The starting design is a 118-residue nanobody set against an arginine transporter from Rhodobacterales, or possibly one domain of it. Its CDR3 lies along a largely hydrophobic group of helices, while its CDR2 holds a more polar loop.

Target sequence: MRFPLIAATAALILTTAVAAEAGPVSRACLASDSKARSYALCRCLQQVANQTLDRSDQRLAAKIFRKPQMAQDIKMSDSRSHEVFWTKYKSFGATASRSCS

Starting design: QVQLQESGGGLVQPGGSLRLSCAASGFTFSDFWMSWVRQAPGEGREWVSSISWSGGRTYYADSVKGRFTIARDNVKNTLYLLMDSLKSDDTAVYYCARGLLPGVDTSWGQGTQVTVSS

Co-folded model of the target and the binder:
Amino acid sequence: MRFPLIAATAALILTTAVAAEAGPVSRACLASDSKARSYALCRCLQQVANQTLDRSDQRLAAKIFRKPQMAQDIKMSDSRSHEVFWTKYKSFGATASRSCS
Amino acid sequence: QVQLQESGGGLVQPGGSLRLSCAASGFTFSDFWMSWVRQAPGEGREWVSSISWSGGRTYYADSVKGRFTIARDNVKNTLYLLMDSLKSDDTAVYYCARGLLPGVDTSWGQGTQVTVSS
Repeated sequence: MRFPLIAATAALILTTAVAAEAGPVSRACLASDSKARSYALCRCLQQVANQTLDRSDQRLAAKIFRKPQMAQDIKMSDSRSHEVFWTKYKSFGATASRSCS
Repeated sequence: QVQLQESGGGLVQPGGSLRLSCAASGFTFSDFWMSWVRQAPGEGREWVSSISWSGGRTYYADSVKGRFTIARDNVKNTLYLLMDSLKSDDTAVYYCARGLLPGVDTSWGQGTQVTVSS
């Protein structure tokens, strides 16, 4: 009776944890340096990315975590698509700084 | 209050070396990616190097790879940039930067001038 209720509570906690979804930004963030704070930070970055970036932009942001030179190359690019992305990427960074730090 | 204070800049000849330091306070230093960015006269800010929270991963712009070394001391709350084989194109104000994303920094110091001239 008490043990089944504790098990049901533990199952609800596990269900809540499963509802937290991984994405390309959180995966790339965790791959860069995994600590206990890193998991909370990387989850928060993914949540902000879901609000500020579409899925193709999120994949590009994930590549930037693996190769930060890409951010510099995109920032300096004359390409219209890079200029559009860079504006969104900066907005993502500003929002993340307010929300996740 | 977040504070970043750069030091170690100066005038050097081409081929010379410098070590930059950045003293950090007012935040948990080990929780942030740290970066060096630089700004030459009349230019925008250019990313130079980044280091992950623990120092386990380091990243370099193509223009400095093999010549510069980033390091951090999470006990002393200090970021370093060791610059070797300096060129005239390395002349800039160098800023210590704190951020959550590569290329998007949230806090900067006042900078330290590096001048490479014969």

Residues are numbered sequentially along each chain, without an antibody scheme. The binder's Leu101 and Pro102 sit against the target's Phe65 and Tyr89, and its Ser52, Trp53 and Ser54 hydrogen-bond to target Asp33. All structures and effects on binding are computed, so they are plausible estimates rather than measurements. Each step makes one or two swaps in the parent, the best design so far.

The first step is Y59D+L101W. Binder Tyr59 rests on target Pro68, and Leu101 lies among target Leu45, Phe65, Tyr89, Phe92 and Gly93. The pair yields a binder predicted to match the parent, which is kept. Asp59 still meets Pro68, while Trp101 reaches target Val25 and bonds to the backbone of Ala61. Binder Leu100 and Pro102 lose some packing, perhaps offsetting that reach.

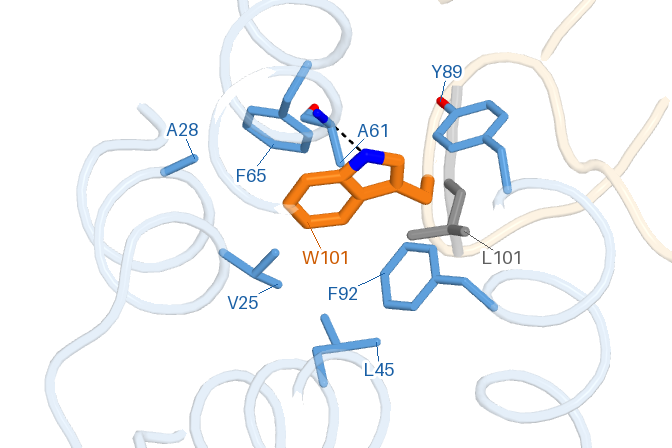
L101W near target Val25, Ala61 and Phe65, with the old side chain gray, the new one orange and target residues blue. Here and below, any dashes link polar atoms that lie close in one sampled model; only those that persist from model to model count as bonds in the text.

Y59F removes only the hydroxyl from the ring on target Pro68. The prediction is parity in affinity, and the parent stays. Phe59 makes the same contact, suggesting that the hydroxyl contributes little.

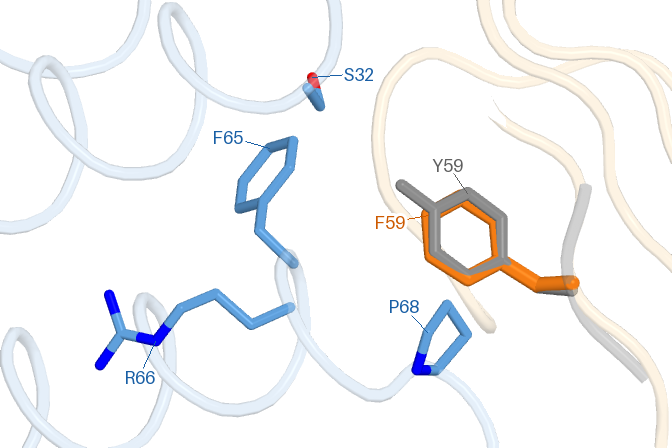
Y59F beside target Phe65, Arg66 and Pro68.

W53Y+L100M changes two residues that touch target Leu41, with Trp53 also meeting Cys29 and Asp33. Taken together, the swaps appear in the model to favor binding, and both are carried forward. Tyr53 preserves the old contacts, while Met100 extends to target Ala96, Ser97, Cys100 and Ser101. Its flexible chain plausibly covers surface that leucine misses, although neither swap is isolated here.

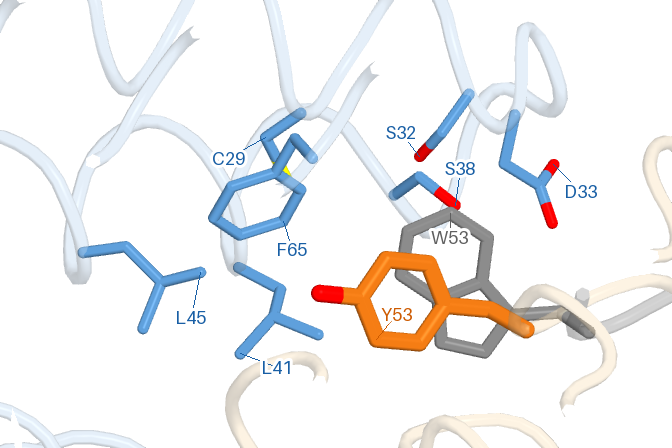
W53Y among target Cys29, Asp33 and Leu41.

Y53L+R57N replaces the new tyrosine on target Cys29, Asp33 and Leu41, along with an arginine that touches target Ser32 and bonds to the backbone of Ala31. The pair is expected to lower affinity and is dropped. Asn57 bonds to the Ser32 backbone, and Leu53 trades the ring's packing for target Ser38. The missing ring is a likely cause, though Asn57 may contribute.

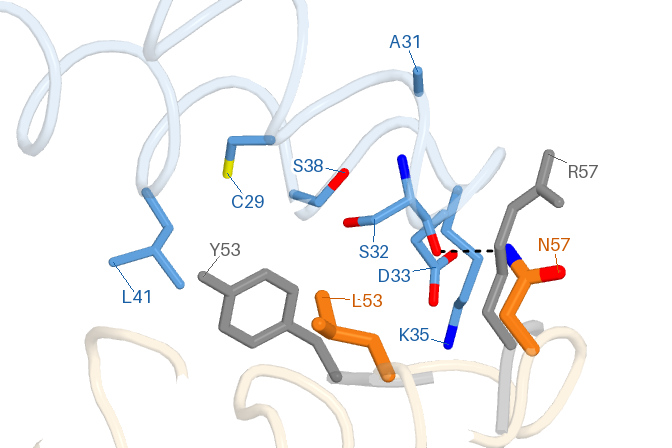
Y53L+R57N near target Ser32, Asp33 and Ser38.

V104K puts a charge where valine lies against target Tyr89 and Lys90. It yields a far looser predicted binder and is discarded. No reliable placement emerges, so burial of the charge and repulsion from Lys90 are only possible explanations.

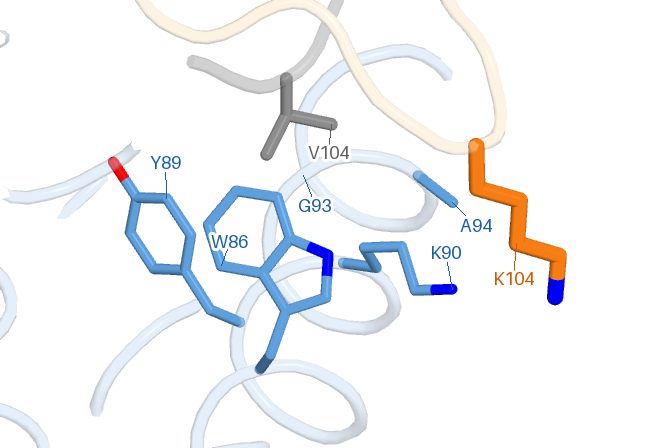
V104K laid onto the parent's pose, near target Tyr89 and Lys90.

R57Y+P102L alters the arginine at target Ala31 and Ser32, and a proline that touches target Ile64, Phe65 and Pro68 while its backbone bonds to Tyr89. A large affinity loss is predicted, and the parent stands. The model cannot settle on a binding position. Proline may hold CDR3 in shape, but the two effects cannot be separated.

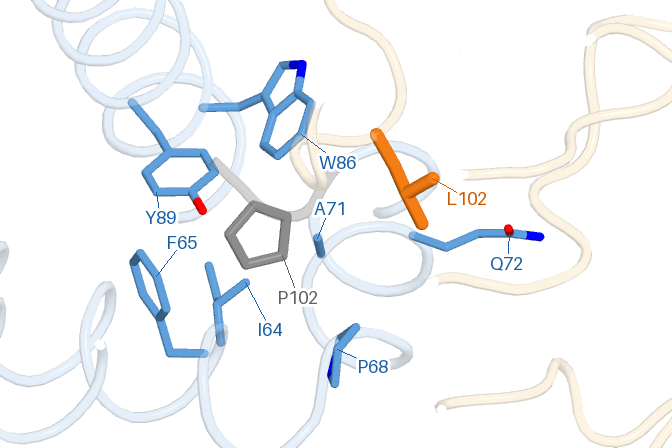
P102L laid onto the parent's pose, near target Ile64, Phe65 and Tyr89.

L101V shortens the side chain amid target Leu45, Phe65, Tyr89, Phe92 and Gly93. On its own, the swap is predicted to favor binding, and it enters the parent. Val101 keeps all these partners except Gly93, which binder Val104 picks up. A compact, β-branched residue may let the loop seat more comfortably.

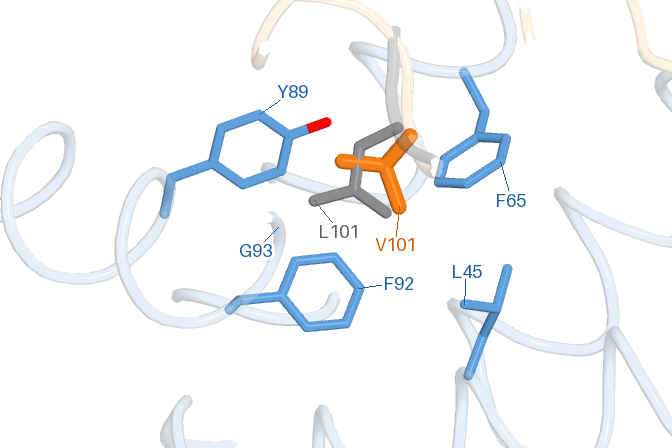
L101V among target Leu45, Phe65, Tyr89 and Phe92.

S52D+V101I replaces a serine bonded to the backbone of target Ser32 and enlarges the valine between target Leu45 and the aromatic rings. Affinity is expected to fall, so neither swap is kept. Asp52 loses the hydrogen bond, and Ile101 exchanges Leu45 for target Gly93. A carboxylate close to target Asp33 could also be repelled.

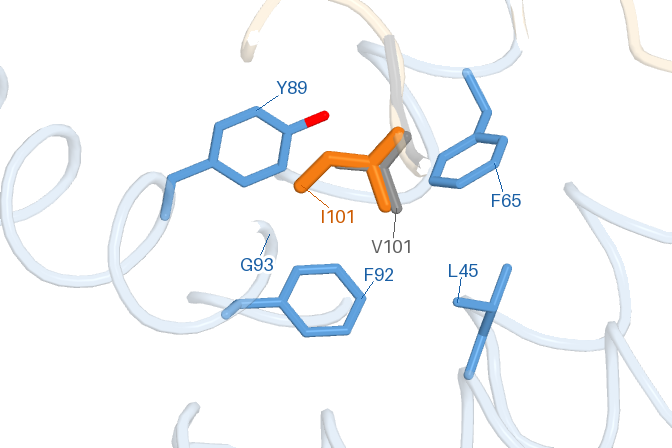
V101I beside target Leu45, Phe65 and Gly93.

Y59F+V104A trims the ring on target Pro68 and the valine on target Tyr89, Lys90 and Gly93. The pair yields a tighter predicted binder, which becomes the parent. Phe59 stays on Pro68 and Ala104 touches only Tyr89, so added contact does not explain the gain. The earlier neutrality of Y59F points tentatively to alanine, which may relieve crowding.

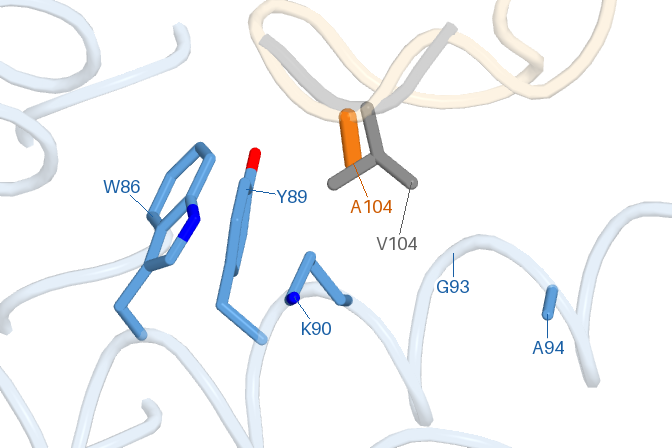
V104A beside target Tyr89, Lys90 and Gly93.

S30M+F32W enlarges two CDR1 residues, the serine grazing target Arg37 and the phenylalanine grazing target Ser97 and Ser101. Predicted affinity is level, and the parent is unchanged. Trp32 settles against Ser97 while Met30 remains marginal, consistent with a minor role for this rim.

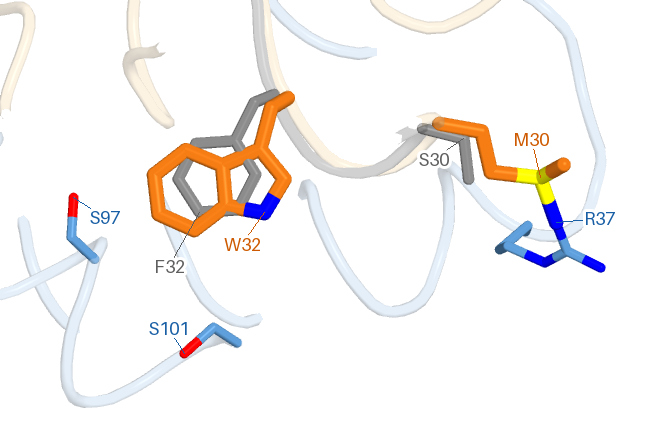
S30M+F32W near target Arg37, Ser97 and Ser101.

Y53W+M100I exchanges the tyrosine on target Cys29, Asp33 and Leu41, and the methionine spanning target Leu41, Leu45, Ala96, Ser97, Cys100 and Ser101. Jointly, the swaps appear in the model to disfavor binding and are set aside. Ile100 keeps the same partners and Trp53 adds target Phe65, so the contacts leave the loss unexplained.

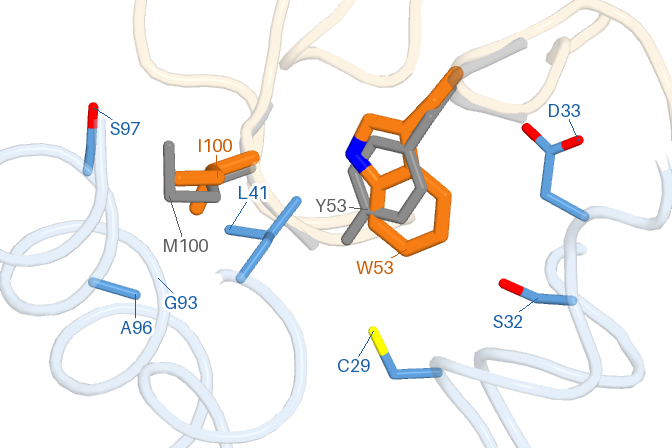
Y53W+M100I near target Cys29, Leu41, Ala96 and Ser97.

Y53K substitutes a charged chain for the ring on target Cys29, Asp33 and Leu41. It is expected to lower affinity sharply and is rejected. Lys53 retains the backbone bond to Asp33 but packs only against Leu41. This partly nonpolar patch probably prefers a flat, neutral ring.

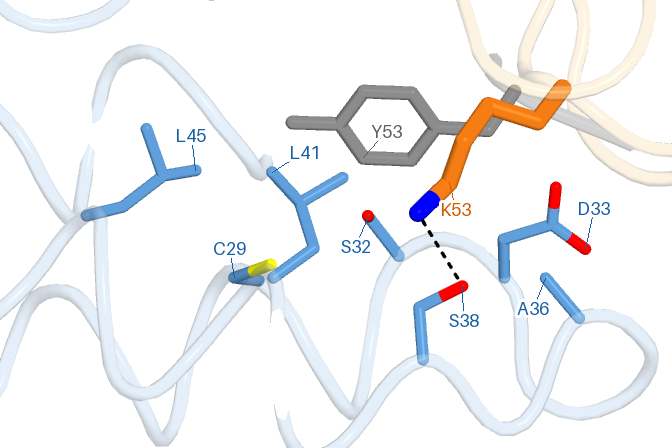
Y53K among target Cys29, Asp33 and Leu41.

T106E lengthens a residue that only skims target Gly93, Ala94 and Ser97. It yields a binder computed to equal the parent, which remains. Glu106 hydrogen-bonds to Ser97, while binder Tyr53 loses target Cys29. A bond at the edge, competing with water, may be worth little.

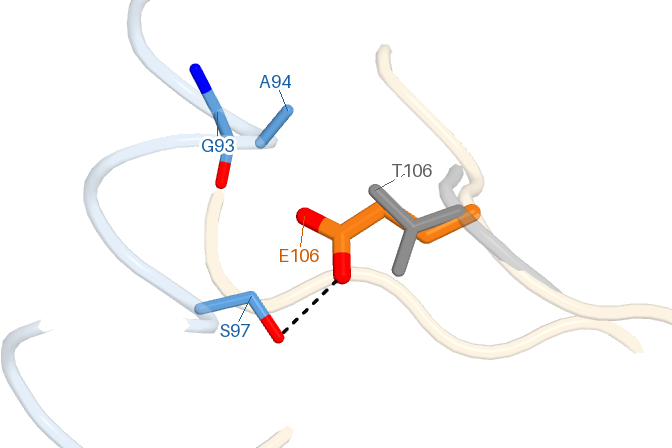
T106E beside target Gly93, Ala94 and Ser97.

R57S shortens the arginine, which in this parent simply leans on target Ser32. The variant shows predicted parity and is not adopted. Ser57 bonds to the Ser32 backbone, suggesting that neither length nor charge is essential here.

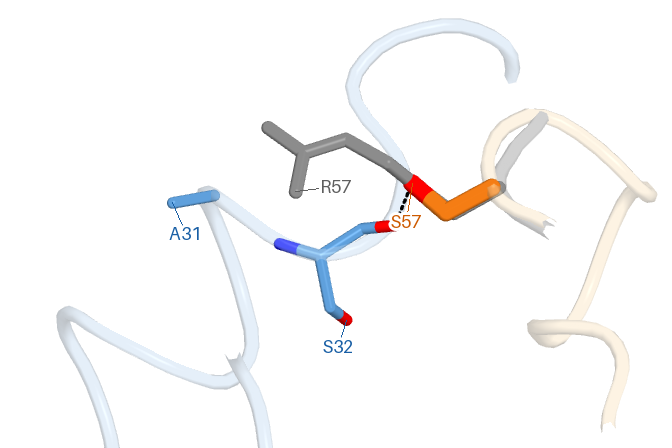
R57S beside target Ala31 and Ser32.

Y53W+R57S combines that swap at target Ser32 with a larger ring on target Cys29, Asp33 and Leu41. Together they are predicted to disfavor binding, and the parent is retained. Trp53 keeps tyrosine's partners and Ser57 again bonds to Ser32, but binder Met100 loses target Leu45. Since R57S alone is neutral, tryptophan is the likely cause, perhaps because its bulk disturbs the methionine.

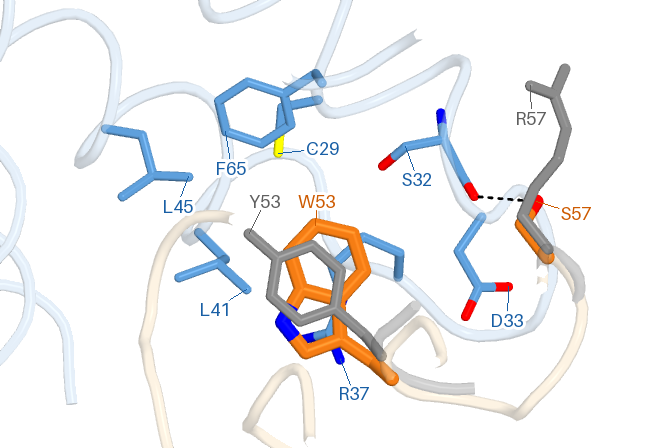
Y53W+R57S near target Ser32, Asp33, Leu41 and Leu45.

F59K+V101W changes the ring on target Pro68 and the valine among target Leu45, Phe65, Tyr89 and Phe92. The pair is expected to reduce affinity greatly and is abandoned. The modelled complex is too uncertain to show contacts. Trp101 is tolerated alongside Asp59 in the first step, so bulk alone is an incomplete explanation, and the lysine or the since-altered CDR3 may matter.

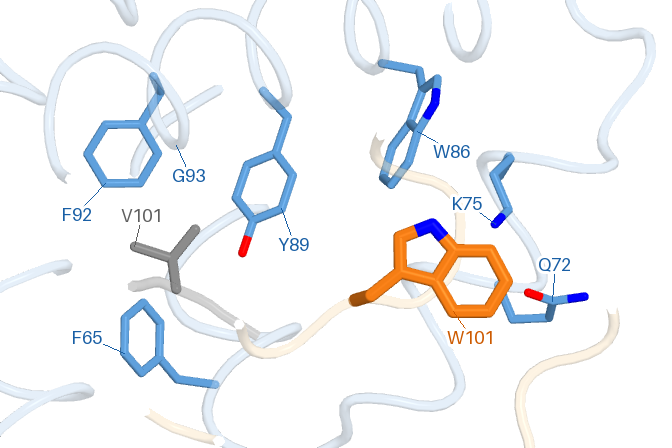
V101W laid onto the parent's pose, near target Phe65, Tyr89 and Phe92.

V101I adds one carbon to the valine on target Leu45, Phe65, Tyr89 and Phe92. It yields a binder predicted to be equivalent, so valine stays. Ile101 keeps these contacts and adds target Gly93. This tolerance suggests that S52D drives the loss in S52D+V101I, although the parents differ.

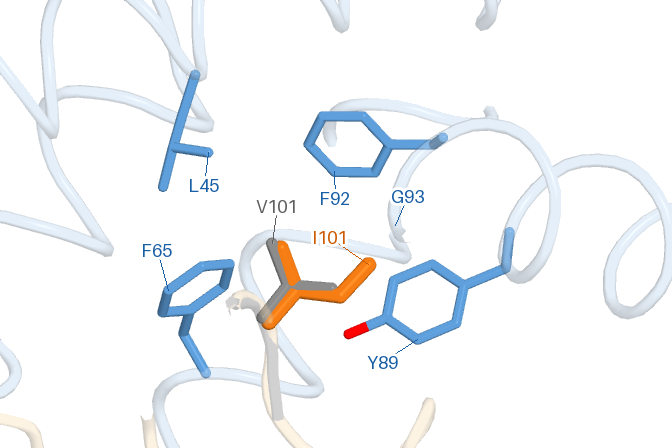
V101I among target Leu45, Tyr89, Phe92 and Gly93.

The best design overall carries W53Y+Y59F+L100M+L101V+V104A. It is predicted to bind far better than the start, through a confidently modelled interface.

Final design: QVQLQESGGGLVQPGGSLRLSCAASGFTFSDFWMSWVRQAPGEGREWVSSISYSGGRTFYADSVKGRFTIARDNVKNTLYLLMDSLKSDDTAVYYCARGMVPGADTSWGQGTQVTVSS

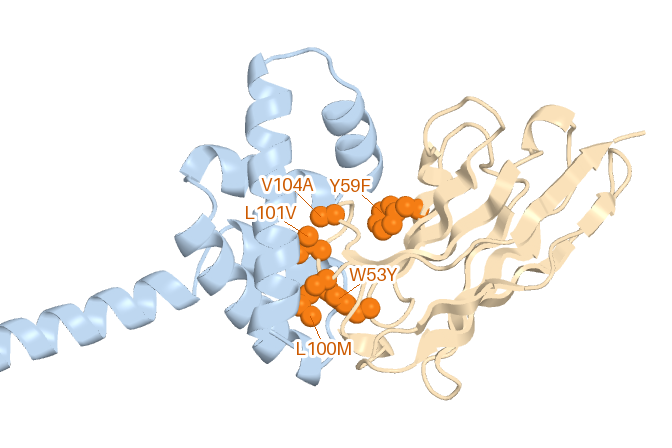
The whole final complex, with the target pale blue, the binder pale orange and side chains that differ from the start as orange spheres.

Against this target, the predictions favor a hydrophobic CDR3 in which fit matters more than bulk. Binder position 101 suits valine or isoleucine against target Leu45, Phe65, Tyr89 and Phe92, with Pro102 retained beside it. Methionine at 100 and alanine at 104 are also favored, though each arrives in a paired swap. In CDR2, the preference is for tyrosine at 53, on target Cys29 and Leu41, flanked by serines that hydrogen-bond to target Ser32 and Asp33. The binder's Trp33 and Phe59 cover target Pro68, and its Trp47 meets target Gln69 and Gln72.

Binder positions 30, 32 and 106 accept the swaps tried without predicted gain, as does serine at 57. The predictions argue most clearly against lysine at 53 or 104, and less directly against tryptophan or leucine at 53 and aspartate at 52. They also strongly disfavor R57Y+P102L and F59K+V101W, without showing which member of either pair is responsible.